Designing an antibody Fv against a HigA family antidote protein

The target is a HigA family addiction module antidote protein from an Omnitrophica bacterium.

Target sequence: MNEKMHPGELLLEELLERGYIPNDFAEQFGLDPQVVLDLCKKESSIDSDLADKLAASLGTSSALWMNLQKSFDEKRMPGDIGC

Starting Fv, numbered sequentially along each chain: VH: QVQLPESGPRLVKPSETLSLTCSVSGESVDNIRVIWTWIRQHPGKGLEWIGNIFFDVPLGYSPSLKTRLTISIDTSKNQFYLRLNSATAADTAVYYCARQHQIRSESGPATVVIDVWGQGTTVTVSS VL: DIVMTQSPLSLPVTPGEPASISCRSSQSLVNRLGYNRLDWYLQKPGQSPQLLIYLARNRFSGVPDRFSGSGSGTYFTLKISRVEAEDVGVYYCMQNLHLPHTFGQGTKVEIK

The two are predicted to dock like this:
């Protein structure tokens, strides 16, 4: 968490722990498979709507996802430019 | 129906790169319902998970290998690869590629298992 | 890493008799859905491993019903009700709860 984890990294960990492959998770819980895939690839961000859907599907809080996204975005803010 | 023959050099010199290919037949290597995996077995010892890849995203590498390890996919050749830099004698093993697939029992939960294994290829790291 | 410990490491058996193999994990294998993330594999002589049991107690397709799995948390058992000659080989438990996935040391079953 303290190492600026992308929300997609946590999603992958939670899916594997439950025995899901991302596409099959999306289909089972009525999520867009491409949205789930893009997040797992760290190519997109979580907004509040997606956070609510993930929370409902995984039994987590929406705040977990929003806080993780916010923490990740703060790493990319103008005082933290690496490459 | 799905087959996973491994191929690559059987002898690798110390400090060189160990490179193996898994040629996938009977399904597409970019199947988004499958996780591709490398596992090895040292002489006279048990099985060791090396790492896996979903689509084109490595999901995890063995901590003891991860600084030297790359797993990748080539969709045009329908293959996935193991690259292990700076080989040592400790890397001598039989290497398996394998498929992880979600399965579901009639009354049980869905889960991910290793349901297809390649035949294995022996790699010796020696001068 | 989750350490998997099998017992016994060598198991000579008489055909027609039962066999039992245990597997212990260094931490609970129960996932957030309440399922034990423990699989059993058999590697017959000269062959690649093959899946026998998943989620501690479910037989994989095509596996004879003389094989059964049980246990929960940190202690698991694979049983063969009546051993046949084709059952010889090395049996492995594997946890897939957390990366890195880890195997037990193996139990070699052979006819005495």
């Amino acid at each position: 968490m303290n190492e600026k984890m992308h929300p997609g990294e946590l999603l992958l960990e939670e899916l594997l722990e439950r025995g899901y492959i991302p596409n099959d998770f999306a289909e089972q819980f009525g999520l867009d498979p491409q949205v789930v895939l893009d997040l797992c690839k760290k190519e997109s961000s979580i907004d509040s709507d997606l956070a609510d859907k993930l929370a409902a599907s995984l039994g987590t809080s929406s705040a977990l996802w929003m806080n993780l996204q916010k923490s990740f975005d703060e790493k990319r803010m103008p005082g933290d430019i690496g490459c | 129906q799905v087959q996973l023959p491994e191929s690559g050099p059987r002898l690798v010199k110390p400090s060189e790169t160990l490179s193996l290919t898994c040629s996938v037949s009977g399904e597409s290597v970019d199947n988004i319902r499958v996780i591709w995996t490398w596992i090895r077995q040292h002489p006279g010892k048990g099985l060791e998970w090396i790492g896996n890849i979903f689509f084109d995203v490595p999901l995890g590498y063995s901590p003891s290998l991860k600084t030297r390890l790359t797993i990748s996919i080539d969709t045009s050749k329908n293959q996935f690869y193991l690259r292990l830099n700076s080989a040592t004698a400790a890397d001598t093993a039989v290497y398996y590629c394998a498929r992880q697939h979600q399965i579901r029992s009639e009354s049980g939960p869905a889960t991910v298992v290793i349901d297809v294994w390649g035949q294995g290829t022996t790699v010796t790291v020696s001068s | 890493d989750i350490v998997m410990t099998q017992s016994p490491l060598s198991l000579p058996v008489t055909p027609g008799e039962p066999a039992s193999i245990s597997c212990r994990s260094s931490q609970s294998l129960v996932n957030r859905l309440g399922y034990n993330r423990l699989d059993w594999y058999l590697q017959k002589p000269g062959q690649s491993p093959q899946l026998l049991i998943y989620l501690a107690r479910n037989r994989f397709s095509g596996v004879p019903d003389r094989f059964s799995g049980s246990g929960s948390g940190t202690y698991f058992t694979l049983k063969i009700s009546r051993v046949e000659a084709e059952d010889v080989g090395v049996y492995y438990c594997m946890q897939n709860l957390h990366l890195p996935h880890t195997f037990g040391q193996g139990t070699k079953v052979e006819i005495k």

All structures and outcomes here are model predictions rather than experimental measurements.

Mutant 1. After heavy-chain F54L/light-chain R37Y, the predicted interface is less stable than in the starting design, our first reference. In CDR-H2, Phe54 lies against target Ile21, Pro22 and Leu37, and the smaller leucine no longer reaches Leu37. In CDR-L1, Tyr37 gains a hydrogen bond to the target Arg18 backbone, but nearby light-chain Asn31 loses its hold on target Glu17. Either replacement could be responsible.

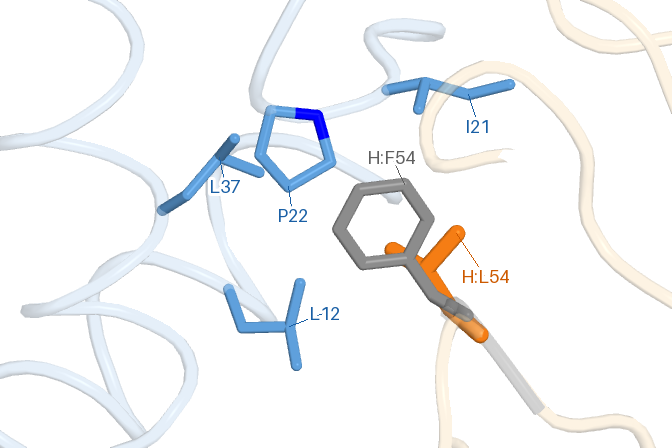
Heavy-chain F54L beside target Leu12, Ile21, Pro22 and Leu37, with the old side chain gray, the new one orange and target residues blue. Only one of the repeated predictions is pictured each time, with dashes for its possible hydrogen bonds; some don't hold up in repeat predictions, and the text doesn't count them.

Mutant 2. Relative to the reference, heavy-chain T111R greatly weakens the predicted association. Thr111, in CDR-H3, only grazes target Gly19. The mutant yields no reliable bound structure, so we can only infer that a long, charged side chain is hard to accommodate here.

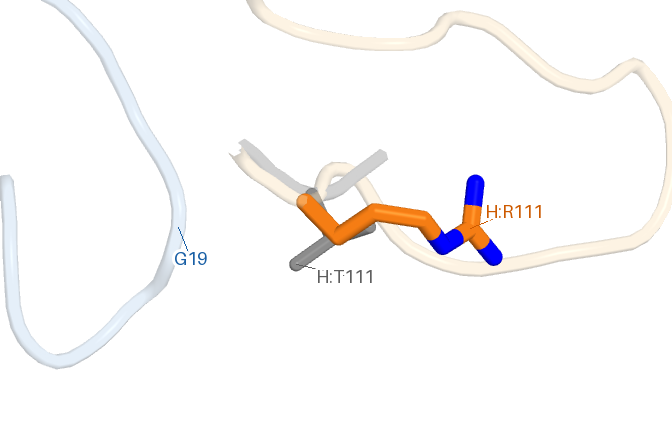
Heavy-chain T111R near target Gly19.

Mutant 3. For light-chain N31D, the predicted affinity declines. Asn31 rests against target Glu17 and hydrogen-bonds to its backbone. Aspartate has a similar shape but lacks the amide donor and brings negative charge toward a glutamate. It keeps only marginal contact, and neighboring light-chain Arg32 also releases Glu17.

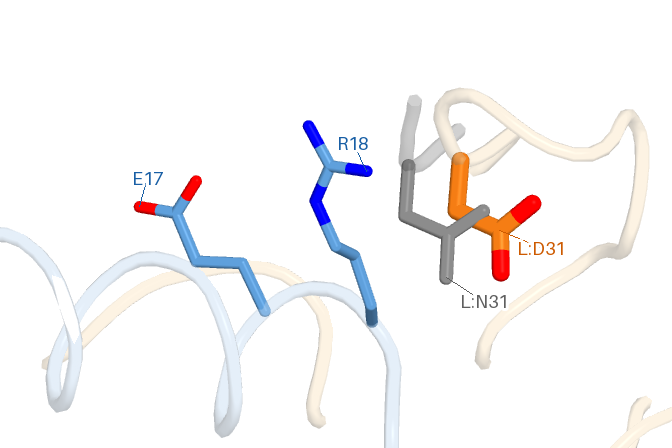
Light-chain N31D near target Glu17 and Arg18.

Mutant 4. With light-chain R32Y/L97W, binding is predicted to be weaker than in the reference. Arg32 forms a salt bridge with target Glu14 and a backbone hydrogen bond to Glu17, whereas tyrosine only leans on Arg18. In CDR-L3, Trp97 contacts target Glu17 as leucine does. Light-chain Asn31 also loses Glu17, so the paired aromatics may unsettle CDR-L1.

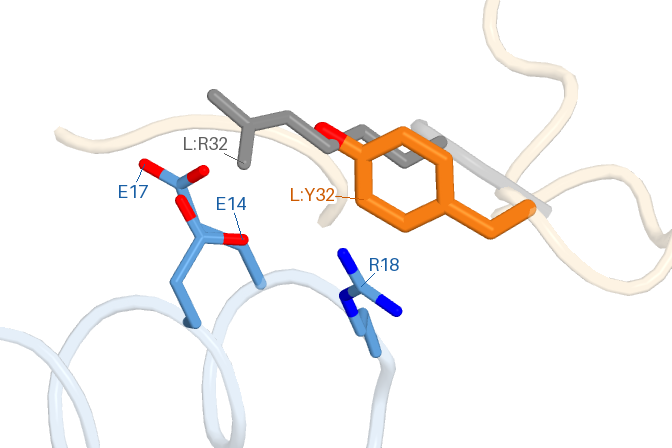
Light-chain R32Y near target Glu14, Glu17 and Arg18.

Mutant 5. After heavy-chain L59F/T111V with light-chain R37S, the predicted interface is about as stable as before. Phe59, in CDR-H2, keeps leucine's contacts with target Leu12 and Leu16 and adds Glu13. Val111 still skims target Gly19, while Ser37 makes no lasting contact. Extra CDR-H2 packing may offset the loss of the light-chain Asn31 hydrogen bond and Arg32 salt bridge. The reference is unchanged.

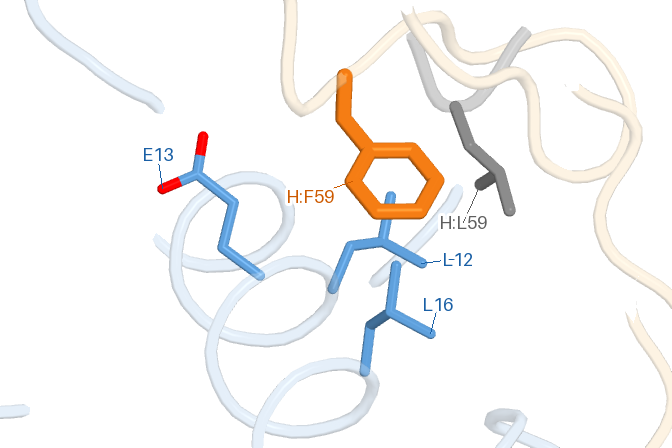
Heavy-chain L59F near target Leu12, Glu13 and Leu16.

Mutant 6. Relative to the reference, light-chain N31S weakens the predicted association. The shorter serine loses the hydrogen bond to the target Glu17 backbone, and light-chain Arg32 loses its own, despite a new bond from light-chain His98 to Glu17. Serine is neutral, so charge repulsion alone cannot explain this position's sensitivity.

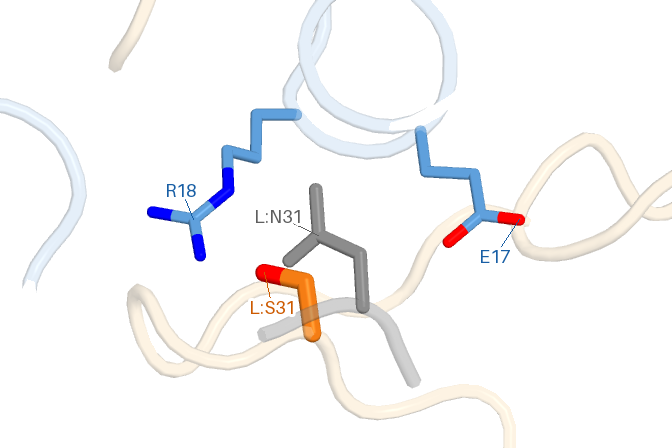
Light-chain N31S near target Glu17 and Arg18.

Mutant 7. For heavy-chain I32T with light-chain R32E/N96E, the predicted affinity roughly holds steady. In CDR-H1, Thr32 turns a packing contact with target Asn23 into a hydrogen bond and also touches Leu37. Light-chain Glu32 trades the salt bridge for a like charge near target Glu14, and Glu96 loses a faint contact with Leu16. Gains may cancel losses, or the salt bridge may matter little. We keep the reference.

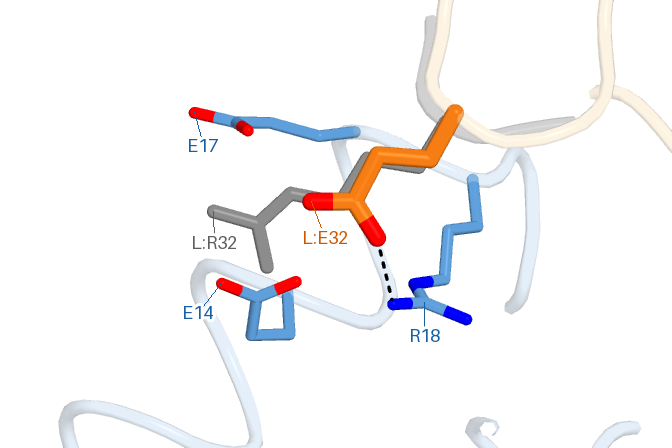
Light-chain R32E near target Glu14, Glu17 and Arg18.

Mutant 8. With heavy-chain I35F/F54L, binding is predicted to be weaker than in the reference. Phe35, in CDR-H1, keeps target Ile21 and adds Leu16, but Leu54 retains only Pro22. Heavy-chain Leu59 loses target Leu16, and heavy-chain Val112 loses Tyr20. Moving the aromatic ring may displace neighbors from this hydrophobic patch.

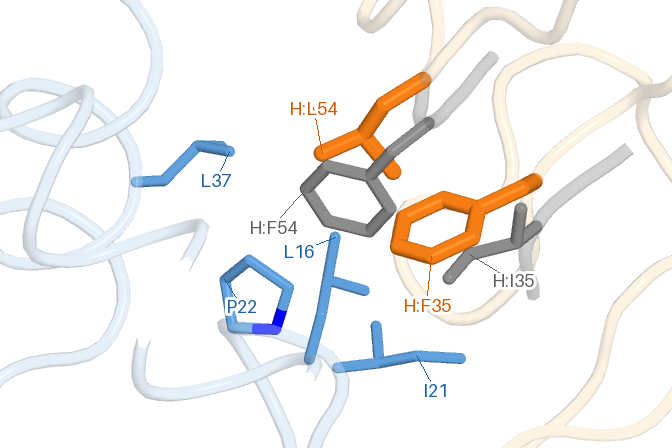
Heavy-chain I35F/F54L near target Leu16, Ile21, Pro22 and Leu37.

Mutant 9. After heavy-chain V57L, the predicted interface is more stable. Val57, in CDR-H2, rests on target Lys41, and leucine keeps that contact while reaching Cys40. The extra carbon probably buries more nonpolar surface against this helix. This mutant becomes the reference.

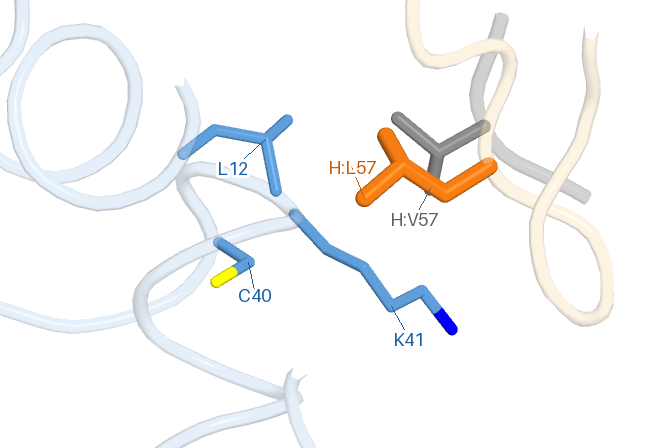
Heavy-chain V57L near target Leu12, Cys40 and Lys41.

Mutant 10. Relative to the new reference, heavy-chain R33L with light-chain N31Y/L99V greatly weakens the predicted association. Leucine cannot reproduce the salt bridges from Arg33, in CDR-H1, to target Asp24 and Glu27. Tyrosine replaces the sensitive Asn31, while Leu99 only brushes target Leu16 in the reference. No dependable complex emerges, and the blame cannot be divided.

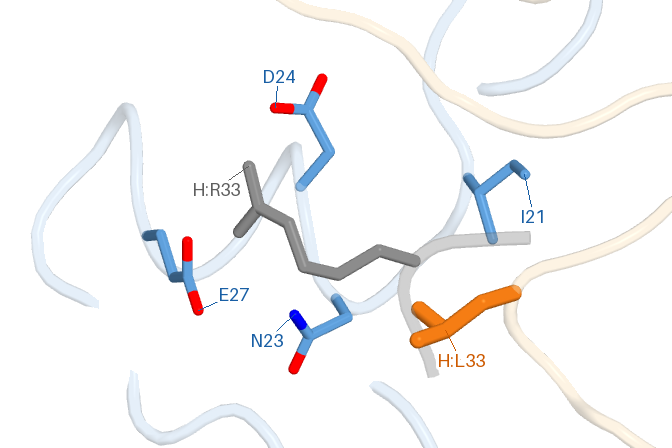
Heavy-chain R33L near target Ile21, Asn23, Asp24 and Glu27.

Mutant 11. For heavy-chain H101V/V112I, both in CDR-H3, the predicted affinity improves. Ile112 covers the target's Gly19–Tyr20–Ile21 loop as valine does, and Val101 lightly touches Ile21 where histidine has no stable contact. Heavy-chain Gln102 now packs against target Tyr20 and Ile21 and hydrogen-bonds to the Ile21 backbone. Better seating of CDR-H3 may outweigh heavy-chain Leu57 losing target Cys40. Both replacements enter the reference.

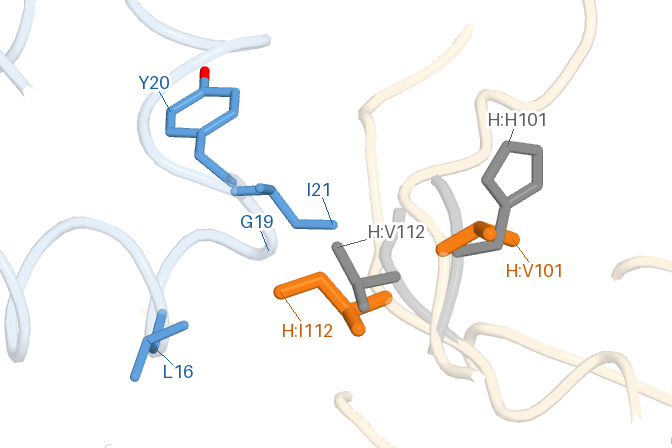
Heavy-chain H101V/V112I near target Leu16, Gly19, Tyr20 and Ile21.

Mutant 12. With heavy-chain T111S/light-chain N31H, binding is predicted to be weaker than in the reference. Ser111 grazes target Gly19 just as threonine does. His31 touches target Glu17 and Arg18 but lacks the backbone hydrogen bond, and light-chain Arg32 loses packing against both. Position 31 is the likelier cause, given the earlier single replacements there.

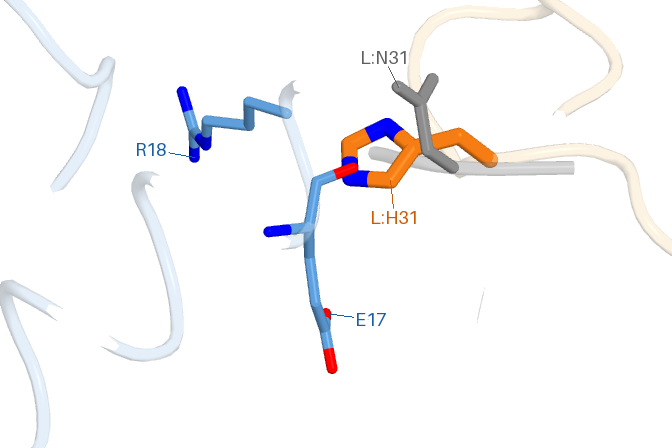
Light-chain N31H near target Glu17 and Arg18.

Mutant 13. After heavy-chain Q102R/light-chain L33W, the predicted interface is much less stable. Arg102 hydrogen-bonds to the backbone of target Gly19 instead of Ile21, and heavy-chain Ala110 and Ile112 lose target Tyr20. Trp33, in CDR-L1, keeps target Arg18 and adds Glu17. Disturbed CDR-H3 packing is a plausible cause, though either bulky residue could contribute.

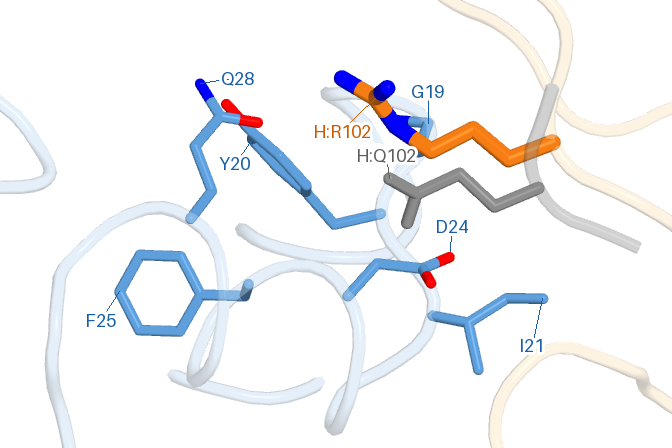
Heavy-chain Q102R near target Gly19, Tyr20, Ile21, Asp24, Phe25 and Gln28.

Mutant 14. Relative to the reference, heavy-chain F54L/A110P/T111S strengthens the predicted association. Pro110 adds target Gly19 to alanine's contact with Tyr20 and may stiffen CDR-H3. Ser111 stays marginal, Leu54 keeps target Ile21 and Pro22 but not Leu37, and heavy-chain Leu57 regains Cys40. F54L and T111S also occur in poorer mutants, which makes proline a candidate for the gain, but nothing isolates it. All three enter the reference.

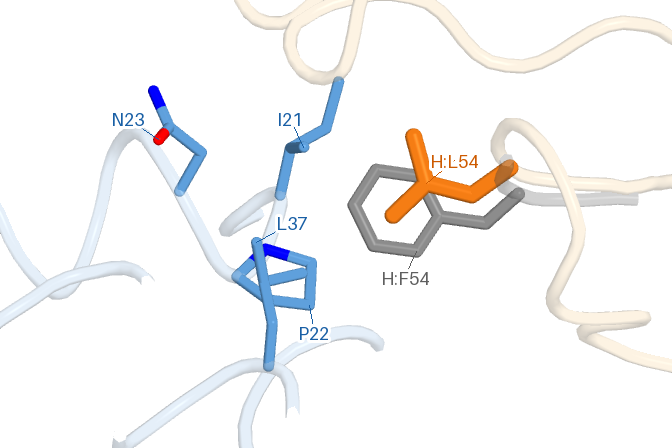
Heavy-chain F54L near target Ile21, Pro22, Asn23 and Leu37.

Mutant 15. For light-chain R32S, the predicted affinity is essentially unchanged. Serine gives up the salt bridge with target Glu14 but keeps the backbone hydrogen bond to Glu17 and adds another bond to that residue. It also removes a positive charge near target Arg18. The salt bridge therefore looks replaceable, although the reference keeps Arg32.

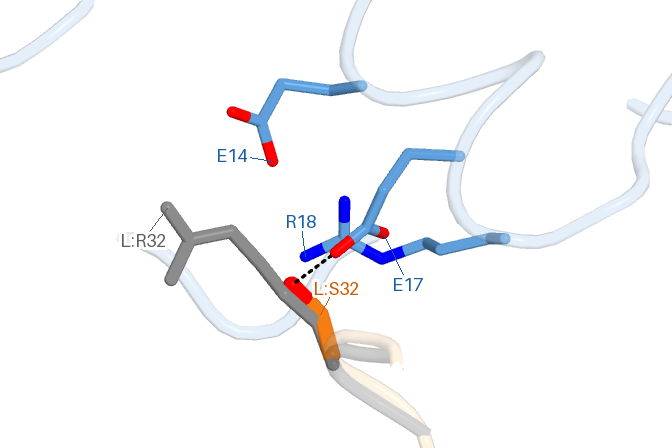
Light-chain R32S near target Glu14, Glu17 and Arg18.

Mutant 16. With light-chain Y35N, binding is predicted to be about as strong as in the reference. Neither side chain makes a persistent target contact from this CDR-L1 position, which probably explains the tolerance. The replacement is not kept.

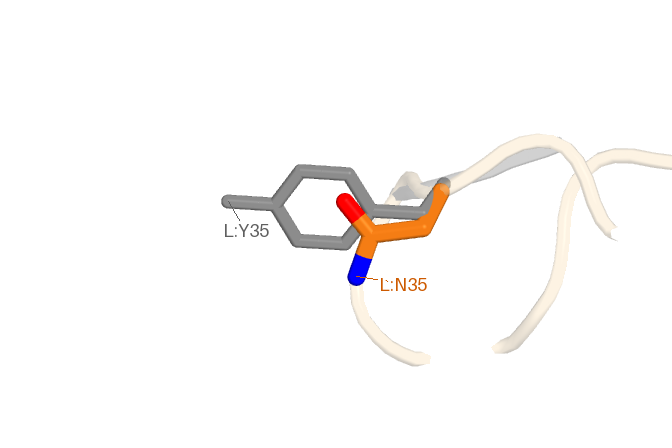
Light-chain Y35N, with no target residue close enough to draw.

The best design is mutant 14, which carries heavy-chain F54L/V57L/H101V/A110P/T111S/V112I and the original light chain. Its modelled interface is confident, and its predicted binding is far better than that of the starting design.

Final sequence: VH: QVQLPESGPRLVKPSETLSLTCSVSGESVDNIRVIWTWIRQHPGKGLEWIGNILFDLPLGYSPSLKTRLTISIDTSKNQFYLRLNSATAADTAVYYCARQVQIRSESGPPSIVIDVWGQGTTVTVSS VL: DIVMTQSPLSLPVTPGEPASISCRSSQSLVNRLGYNRLDWYLQKPGQSPQLLIYLARNRFSGVPDRFSGSGSGTYFTLKISRVEAEDVGVYYCMQNLHLPHTFGQGTKVEIK

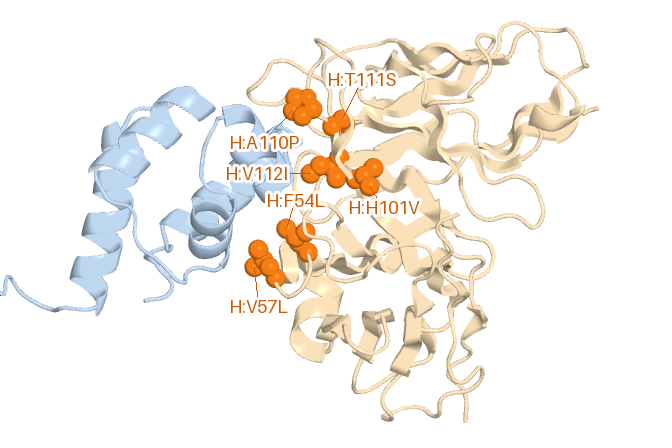
The final complex, with the target pale blue, the binder pale orange and side chains that differ from the start as orange spheres.

The predictions favor close, mostly nonpolar coverage of the target's Gly19–Tyr20–Ile21 loop by heavy-chain Pro110 and Ile112, with Gln102 hydrogen-bonding to the Ile21 backbone. Around it, they favor aliphatic heavy-chain residues: Ile35 and Leu54 on target Ile21, Leu57 on Cys40 and Lys41, and Leu59 on Leu12 and Leu16. Every improved design also retains heavy-chain Arg33 opposite target Asp24 and Glu27, and heavy-chain Asp56 opposite Lys41, though neither is tested alone.

On the light chain, the predictions favor asparagine at 31 for the target Glu17 backbone, while position 32 accepts arginine or serine and position 35 appears tolerant. They argue against replacing light-chain Asn31 or placing arginine at heavy-chain 111. Less directly, they disfavor arginine at heavy-chain 102 and new aromatics that gain a contact while neighboring residues lose theirs.